Editing a minibinder against a gamma-butyrobetaine hydroxylase-like domain

The target was a gamma-butyrobetaine hydroxylase-like N-terminal domain-containing protein from Hyphomicrobiales.

Target sequence: MTAPKELRVSKDRKLLTVTFPGHQPFELPAELLRVASPSAEVQGHSPEQRVTVPGKRDVAILKIEPVGNYAVRITFDDFHDTGIFTWNYLHTLGHEKDARWNAYLAELDEKGLSRDR

Starting binder: MIETEKYVFELYEDENGNIMMMVADKKDGAVLVALNYEFFDKSLSKEEKIKAGIEKAIKILKELE

This is the structural model for those sequences.
Amino acid sequence: MTAPKELRVSKDRKLLTVTFPGHQPFELPAELLRVASPSAEVQGHSPEQRVTVPGKRDVAILKIEPVGNYAVRITFDDFHDTGIFTWNYLHTLGHEKDARWNAYLAELDEKGLSRDR
Amino acid sequence: MIETEKYVFELYEDENGNIMMMVADKKDGAVLVALNYEFFDKSLSKEEKIKAGIEKAIKILKELE
Repeated sequence: MTAPKELRVSKDRKLLTVTFPGHQPFELPAELLRVASPSAEVQGHSPEQRVTVPGKRDVAILKIEPVGNYAVRITFDDFHDTGIFTWNYLHTLGHEKDARWNAYLAELDEKGLSRDR
Repeated sequence: MIETEKYVFELYEDENGNIMMMVADKKDGAVLVALNYEFFDKSLSKEEKIKAGIEKAIKILKELE
């Protein structure tokens, strides 16, 4: 898996732009990154433990820190900091952004949950 | 660590010499730009890569202002 060459955080901290060599940039909303965080807090230790995270419409990125040469840790303004986003995972999120977002919205609706706090 | 009045530039290097440059707002410490090792021309020396990274990051930061 190719690593990105550039990551950029928007002024309002609501958008992470990830540019892989030879590819158009992926624009990943902070909300998507937060609710799809690879952290065990969200994903659990098995698929059936995965959590549908509500109330993150306004979440922003506070910090990005390198983890080795294969990932970044992203800290959000709700102080979630346990998600290690590998280059492969960021790439997957970029390509599957719309499908994952629509699935998340459907899960919220099914469970009677909301993006709003 | 390299600093300007507004920004802090941090360089990370792995055991293979791969470099990542992280650029943060000095005021609140938040990262605004990260240039990963795929950005850098592998034929350049470390010093040349650092200079290229700073130049690229400053250009990006001016676009954000």

All structures and binding effects described here were computed, not measured.

The first design, F39M/I60L/L64M, had lower predicted affinity than the start. Binder F39 had rested against target K5, and the helix residues I60 and L64 against target R8. The replacements were still hydrophobic, but the model could not place this binder reliably, and no single edit could be blamed.

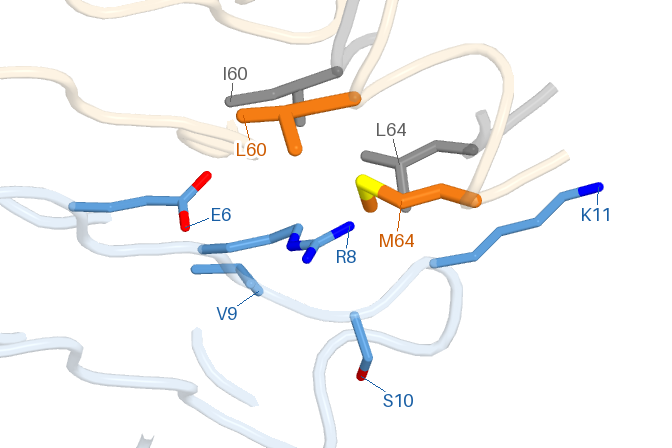
L64M and I60L near target E6, R8 and K11, with old side chains gray, new ones orange and target residues blue. Dashes in these pictures mark polar contacts in a single prediction; a bond that most other predictions lack is treated as absent in the text.

A30G/A34V was predicted to bind more tightly and became the running best. Binder residue 34 kept its backbone hydrogen bond to target L7, while valine extended its side-chain contact from L7 to I64 and P66, plausibly filling that hydrophobic patch better than alanine. Binder G30 gave up alanine's contact with target R13. Elsewhere, binder K56 gained a salt bridge to target E6, and binder Y12 left target P66. The two edits shared the credit.

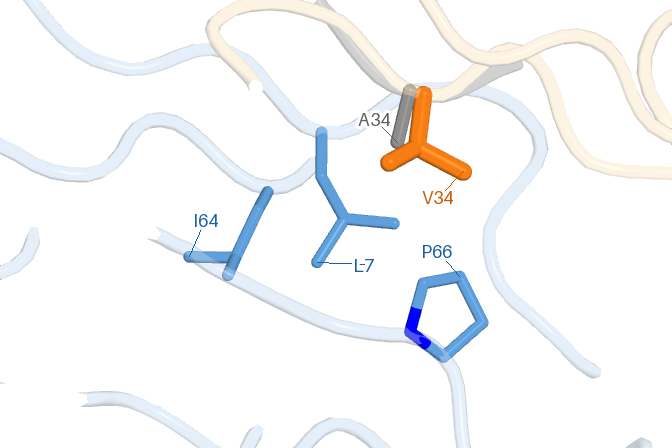
A34V with target L7, I64 and P66.

L32W/L64W lowered predicted affinity. Binder L32 had hydrogen-bonded to target V9 through the backbone and leaned on V9 and R13, while binder L64 only grazed the target around S10. Two tryptophans may have been too bulky, though there was no trustworthy pose to confirm it.

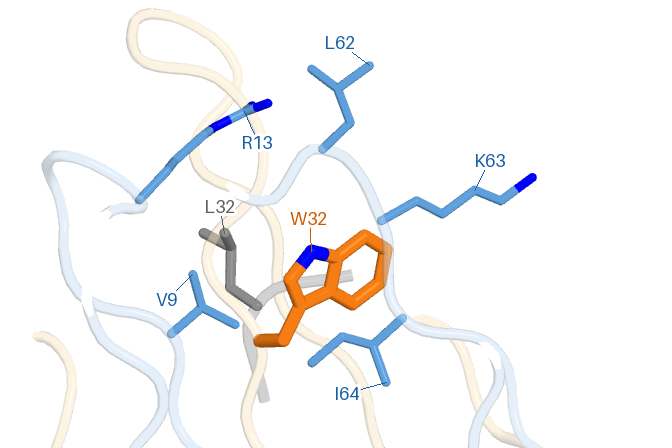
L32W with target V9, R13 and L62 to I64.

L32F was predicted to bind more weakly than the running best. It put a rigid ring where leucine had met target V9 and R13, and with these neighbouring residues the binder found no clear placement.

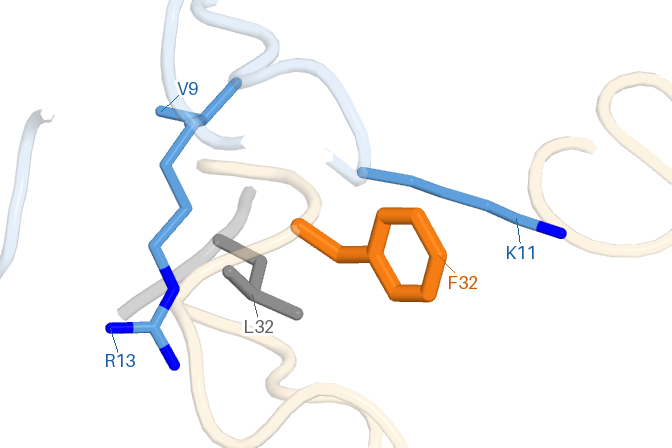
L32F with target V9, K11 and R13.

With E38Q, the binder was less likely to bind, by the model. Its loop glutamate had lain against target T2, A3, K5 and P21. Glutamine is similar in size but neutral, so lost attraction to K5 might have mattered, although no salt bridge had been modelled there.

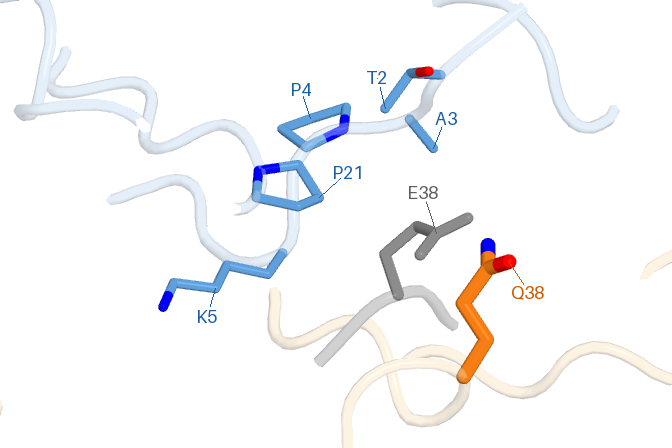
E38Q with target T2 to K5 and P21.

V31P also gave lower predicted affinity. Binder V31 had touched target I64 from the loop just before the pairing strand. Proline restricts the backbone and removes its amide hydrogen, which may have suited the loop poorly as it then stood.

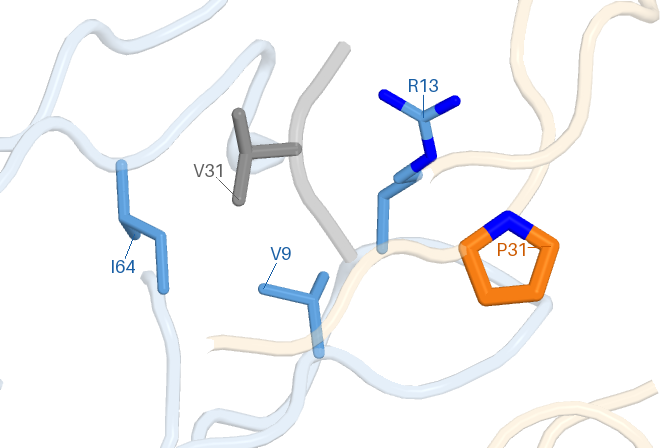
V31P laid onto the earlier pose, with target V9, R13 and I64.

D28E/E38R was predicted to bind far more weakly. The first edit lengthened the binder side chain that formed a salt bridge with target R13, and the second put a positive charge beside target K5. Repulsion was a plausible cause, but it was not tested separately.

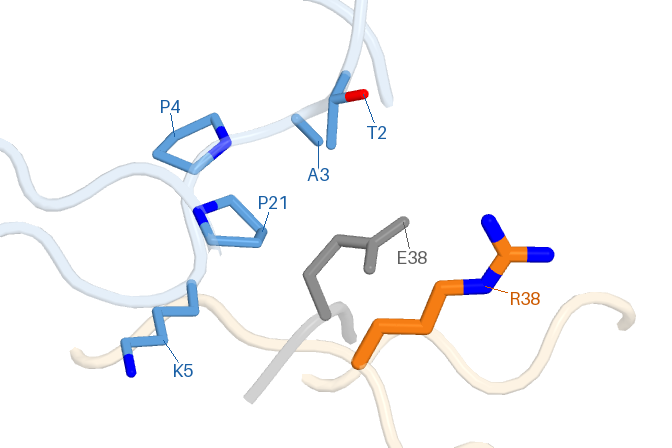
E38R laid onto the earlier pose, with target T2 to K5 and P21.

For K56R/E63S/E65A, predicted affinity was lower. Binder K56 and E63 had formed salt bridges with target E6 and R8 respectively, and binder E65 had a backbone-mediated hydrogen bond with target K11. Arginine kept the positive charge, but serine could not replace the acid facing R8, making that loss one possible explanation.

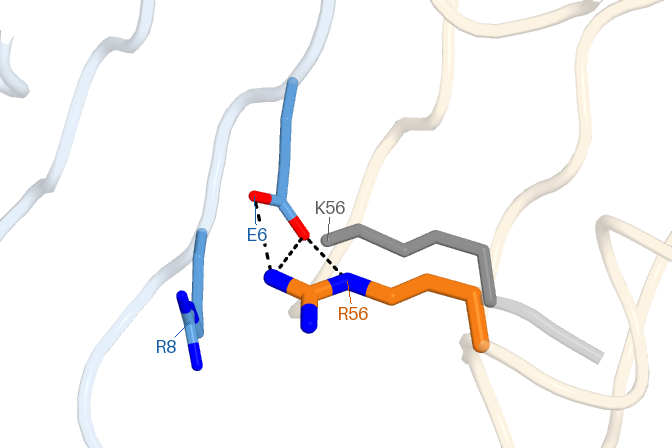
K56R with target E6 and R8.

N36D made the binder far less likely to bind, by the model. Binder N36 had paired with the backbone of target K5 and also hydrogen-bonded to the backbone of target P4. Asparagine's amide can donate a hydrogen bond to a carbonyl, whereas charged aspartate cannot. Losing that donor probably explained why so small a swap cost so much.

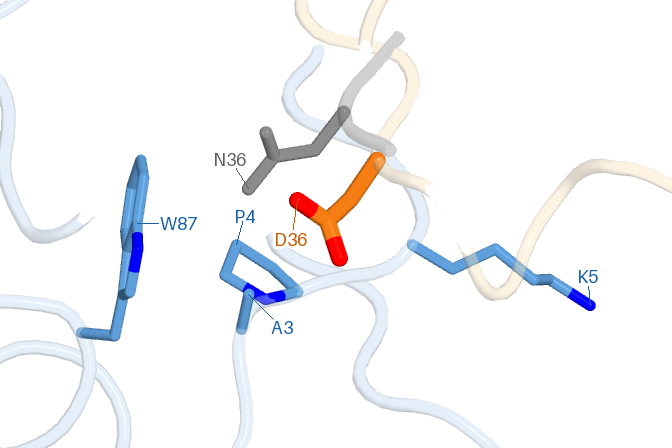
N36D with target A3, P4, K5 and W87.

D28G/V31Y/N36D had much lower predicted affinity too. It removed the binder acid paired with target R13 and put a large ring where valine had met target I64. Since N36D alone had been so damaging, the result said little about those two edits.

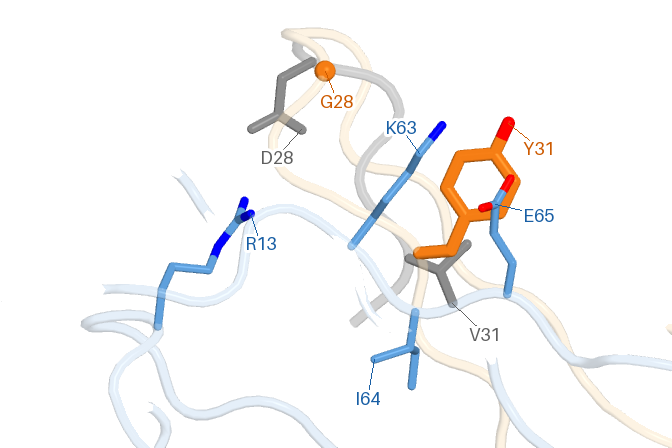
V31Y and D28G laid onto the earlier pose, with target R13 and K63 to E65.

V34A/L35N/E38L was predicted to bind much more weakly. It shrank the binder valine touching target L7, I64 and P66, made the leucine against target E6 polar, and removed the charge near target K5. A thinner hydrophobic surface along the binder strand may have contributed.

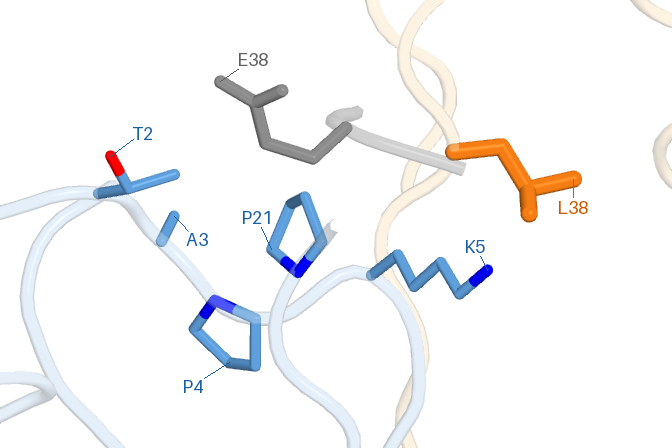
E38L laid onto the earlier pose, with target T2 to K5 and P21.

V31P/L32F/E38Q had higher predicted affinity and became the running best, although each of its edits had lost on its own. The pose shifted. Binder F32 kept the backbone bond to target V9 and the contacts with V9 and R13, and now also reached target I61, L62, K63 and I64. Binder P31 lay against target K11, having left I64, while Q38 had no lasting partner.

The shift also brought binder Y12, D14 and M20 against target P66, N69 and W87 respectively. It cost the salt bridge from binder D28 to target R13, along with the contacts of binder M22 with target P66 and binder V34 with target I64. Perhaps proline reshaped the loop so that the ring could settle in, but no variant separated the contributions.

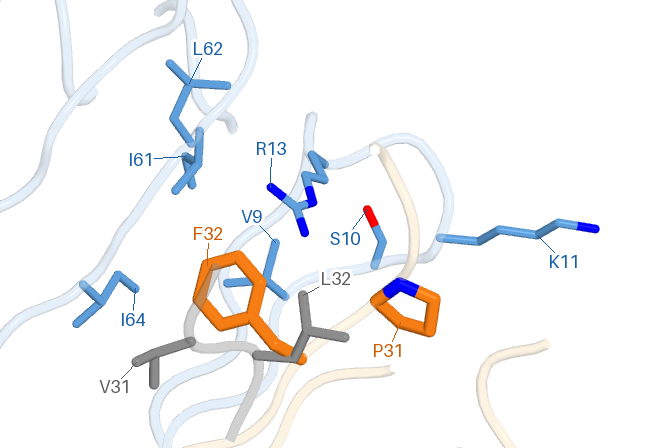
L32F and V31P with target V9, K11, R13, I61, L62 and I64.

E10Q/V34G/L35F sharply lowered predicted affinity. Binder E10 had no regular target partner, but V34 and L35 sat against target L7 and E6 respectively. Glycine removes a side chain and tends to destabilize strands, so V34G was a reasonable suspect, though the bulkier F35 could also have interfered.

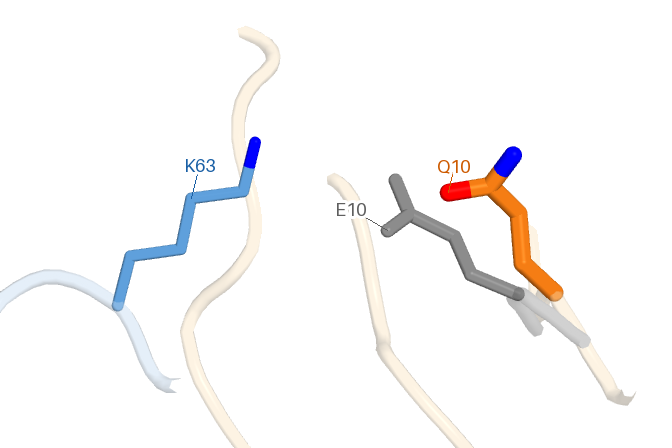
E10Q laid onto the earlier pose, with target K63.

N36D/E65D was far less likely to bind, by the model. Binder E65 had only brushed target K11, whereas N36 still bonded to the backbone of target P4. The result was consistent with that amide remaining important in the shifted pose.

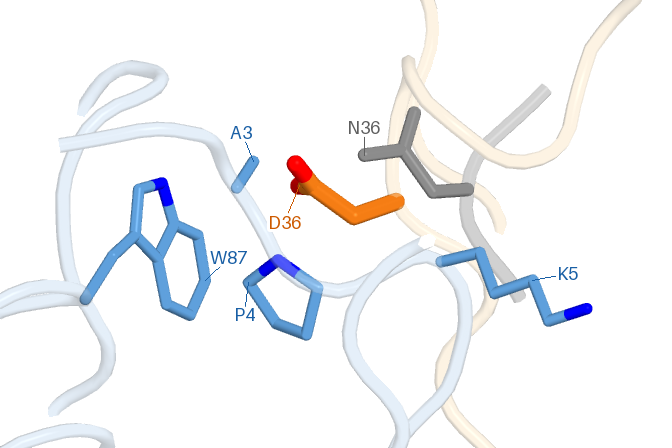
N36D with target A3, P4, K5 and W87.

With Y12M/D14N/M20S, predicted affinity was much lower. Binder Y12 and M20 had both covered target P66, M20 also reached target W87, and binder D14 touched target N69. Giving up an aromatic ring and trading methionine for a small polar serine plausibly left this hydrophobic area poorly covered.

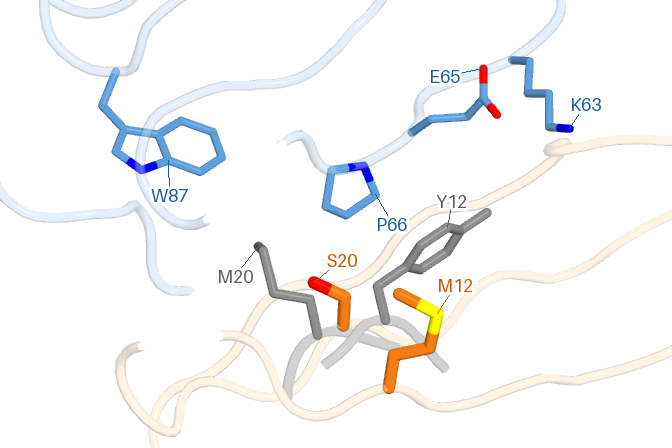
Y12M and M20S laid onto the earlier pose, with target K63, E65, P66 and W87.

M20F/N36D/E63D was predicted to bind far more weakly. It placed a stiffer side chain beside target P66 and W87 and shortened the binder acid paired with target R8. Because it also removed the N36 amide, neither change could be judged separately.

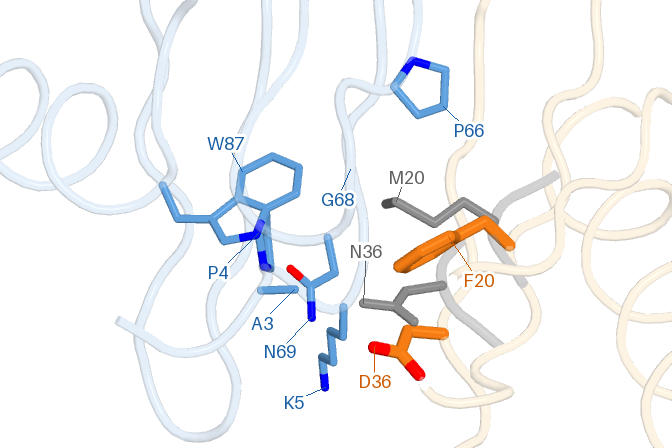
N36D and M20F with target P4, K5, P66, N69 and W87.

V23T gave much higher predicted affinity and became the running best. Binder V23, in the third strand, had made no consistent target contact, and threonine only skimmed target I64. Around it, binder M21 gained target P66, binder V34 regained target I64, and binder M20 moved from target P66 and W87 to N69, which binder D14 left. Threonine has valine's branched shape with a hydroxyl in place of one methyl, and it may have changed how the sheet sat. Its own contact did not explain so large a gain.

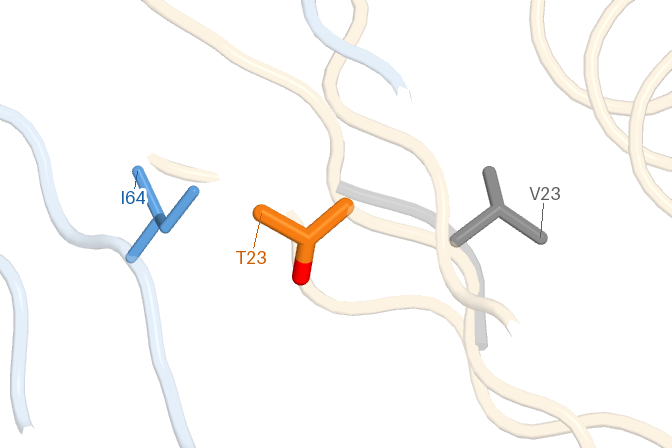
V23T with target I64.

F32W made the binder much less likely to bind, by the model. Binder F32 had nestled among target V9, R13 and I61 to I64. The larger indole probably did not fit that space, in keeping with the earlier loss when tryptophan was tried here.

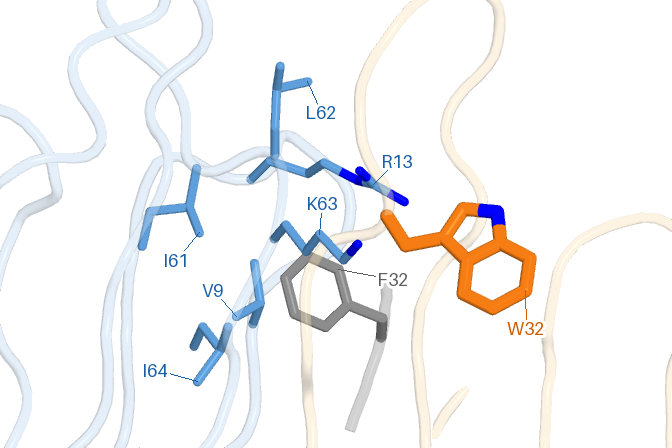
F32W laid onto the earlier pose, with target V9, R13 and I61 to I64.

The best design overall carried V23T/A30G/V31P/L32F/A34V/E38Q. It had a confidently modelled interface and was predicted to bind far more tightly than the start.

Final binder: MIETEKYVFELYEDENGNIMMMTADKKDGGPFVVLNYQFFDKSLSKEEKIKAGIEKAIKILKELE

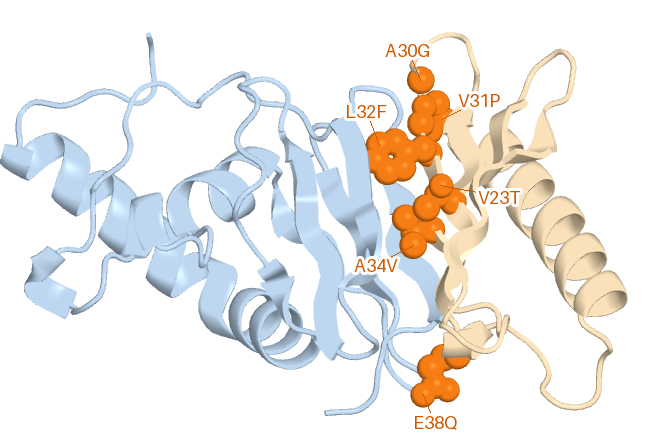
The final complex, with the target pale blue, the binder pale orange and the side chains that differ from the start as orange spheres.

The predictions favored a binder strand whose positions 32, 34 and 36 paired with the backbone of target V9, L7 and K5. Position 32 did best with phenylalanine against target V9, R13 and I61 to I64, but that gain appeared only alongside binder P31 and Q38. Position 34 suited a compact hydrophobe, valine, against target L7 and I64, and position 36 called for asparagine's amide at the backbone of target P4. Threonine was strongly favored over valine at binder position 23, for reasons the contacts left open.

Around that core, the best model had binder Y12 and M21 covering target P66, binder Y37 and Q38 beside target A3, and binder I60, L64 and the acidic E63 meeting target R8. The predictions argued against aspartate at binder position 36 and tryptophan at 32. Less certainly, since these edits came in groups, they disfavored shrinking binder residue 34, placing a positive charge near target K5, and stripping hydrophobic cover from target P66.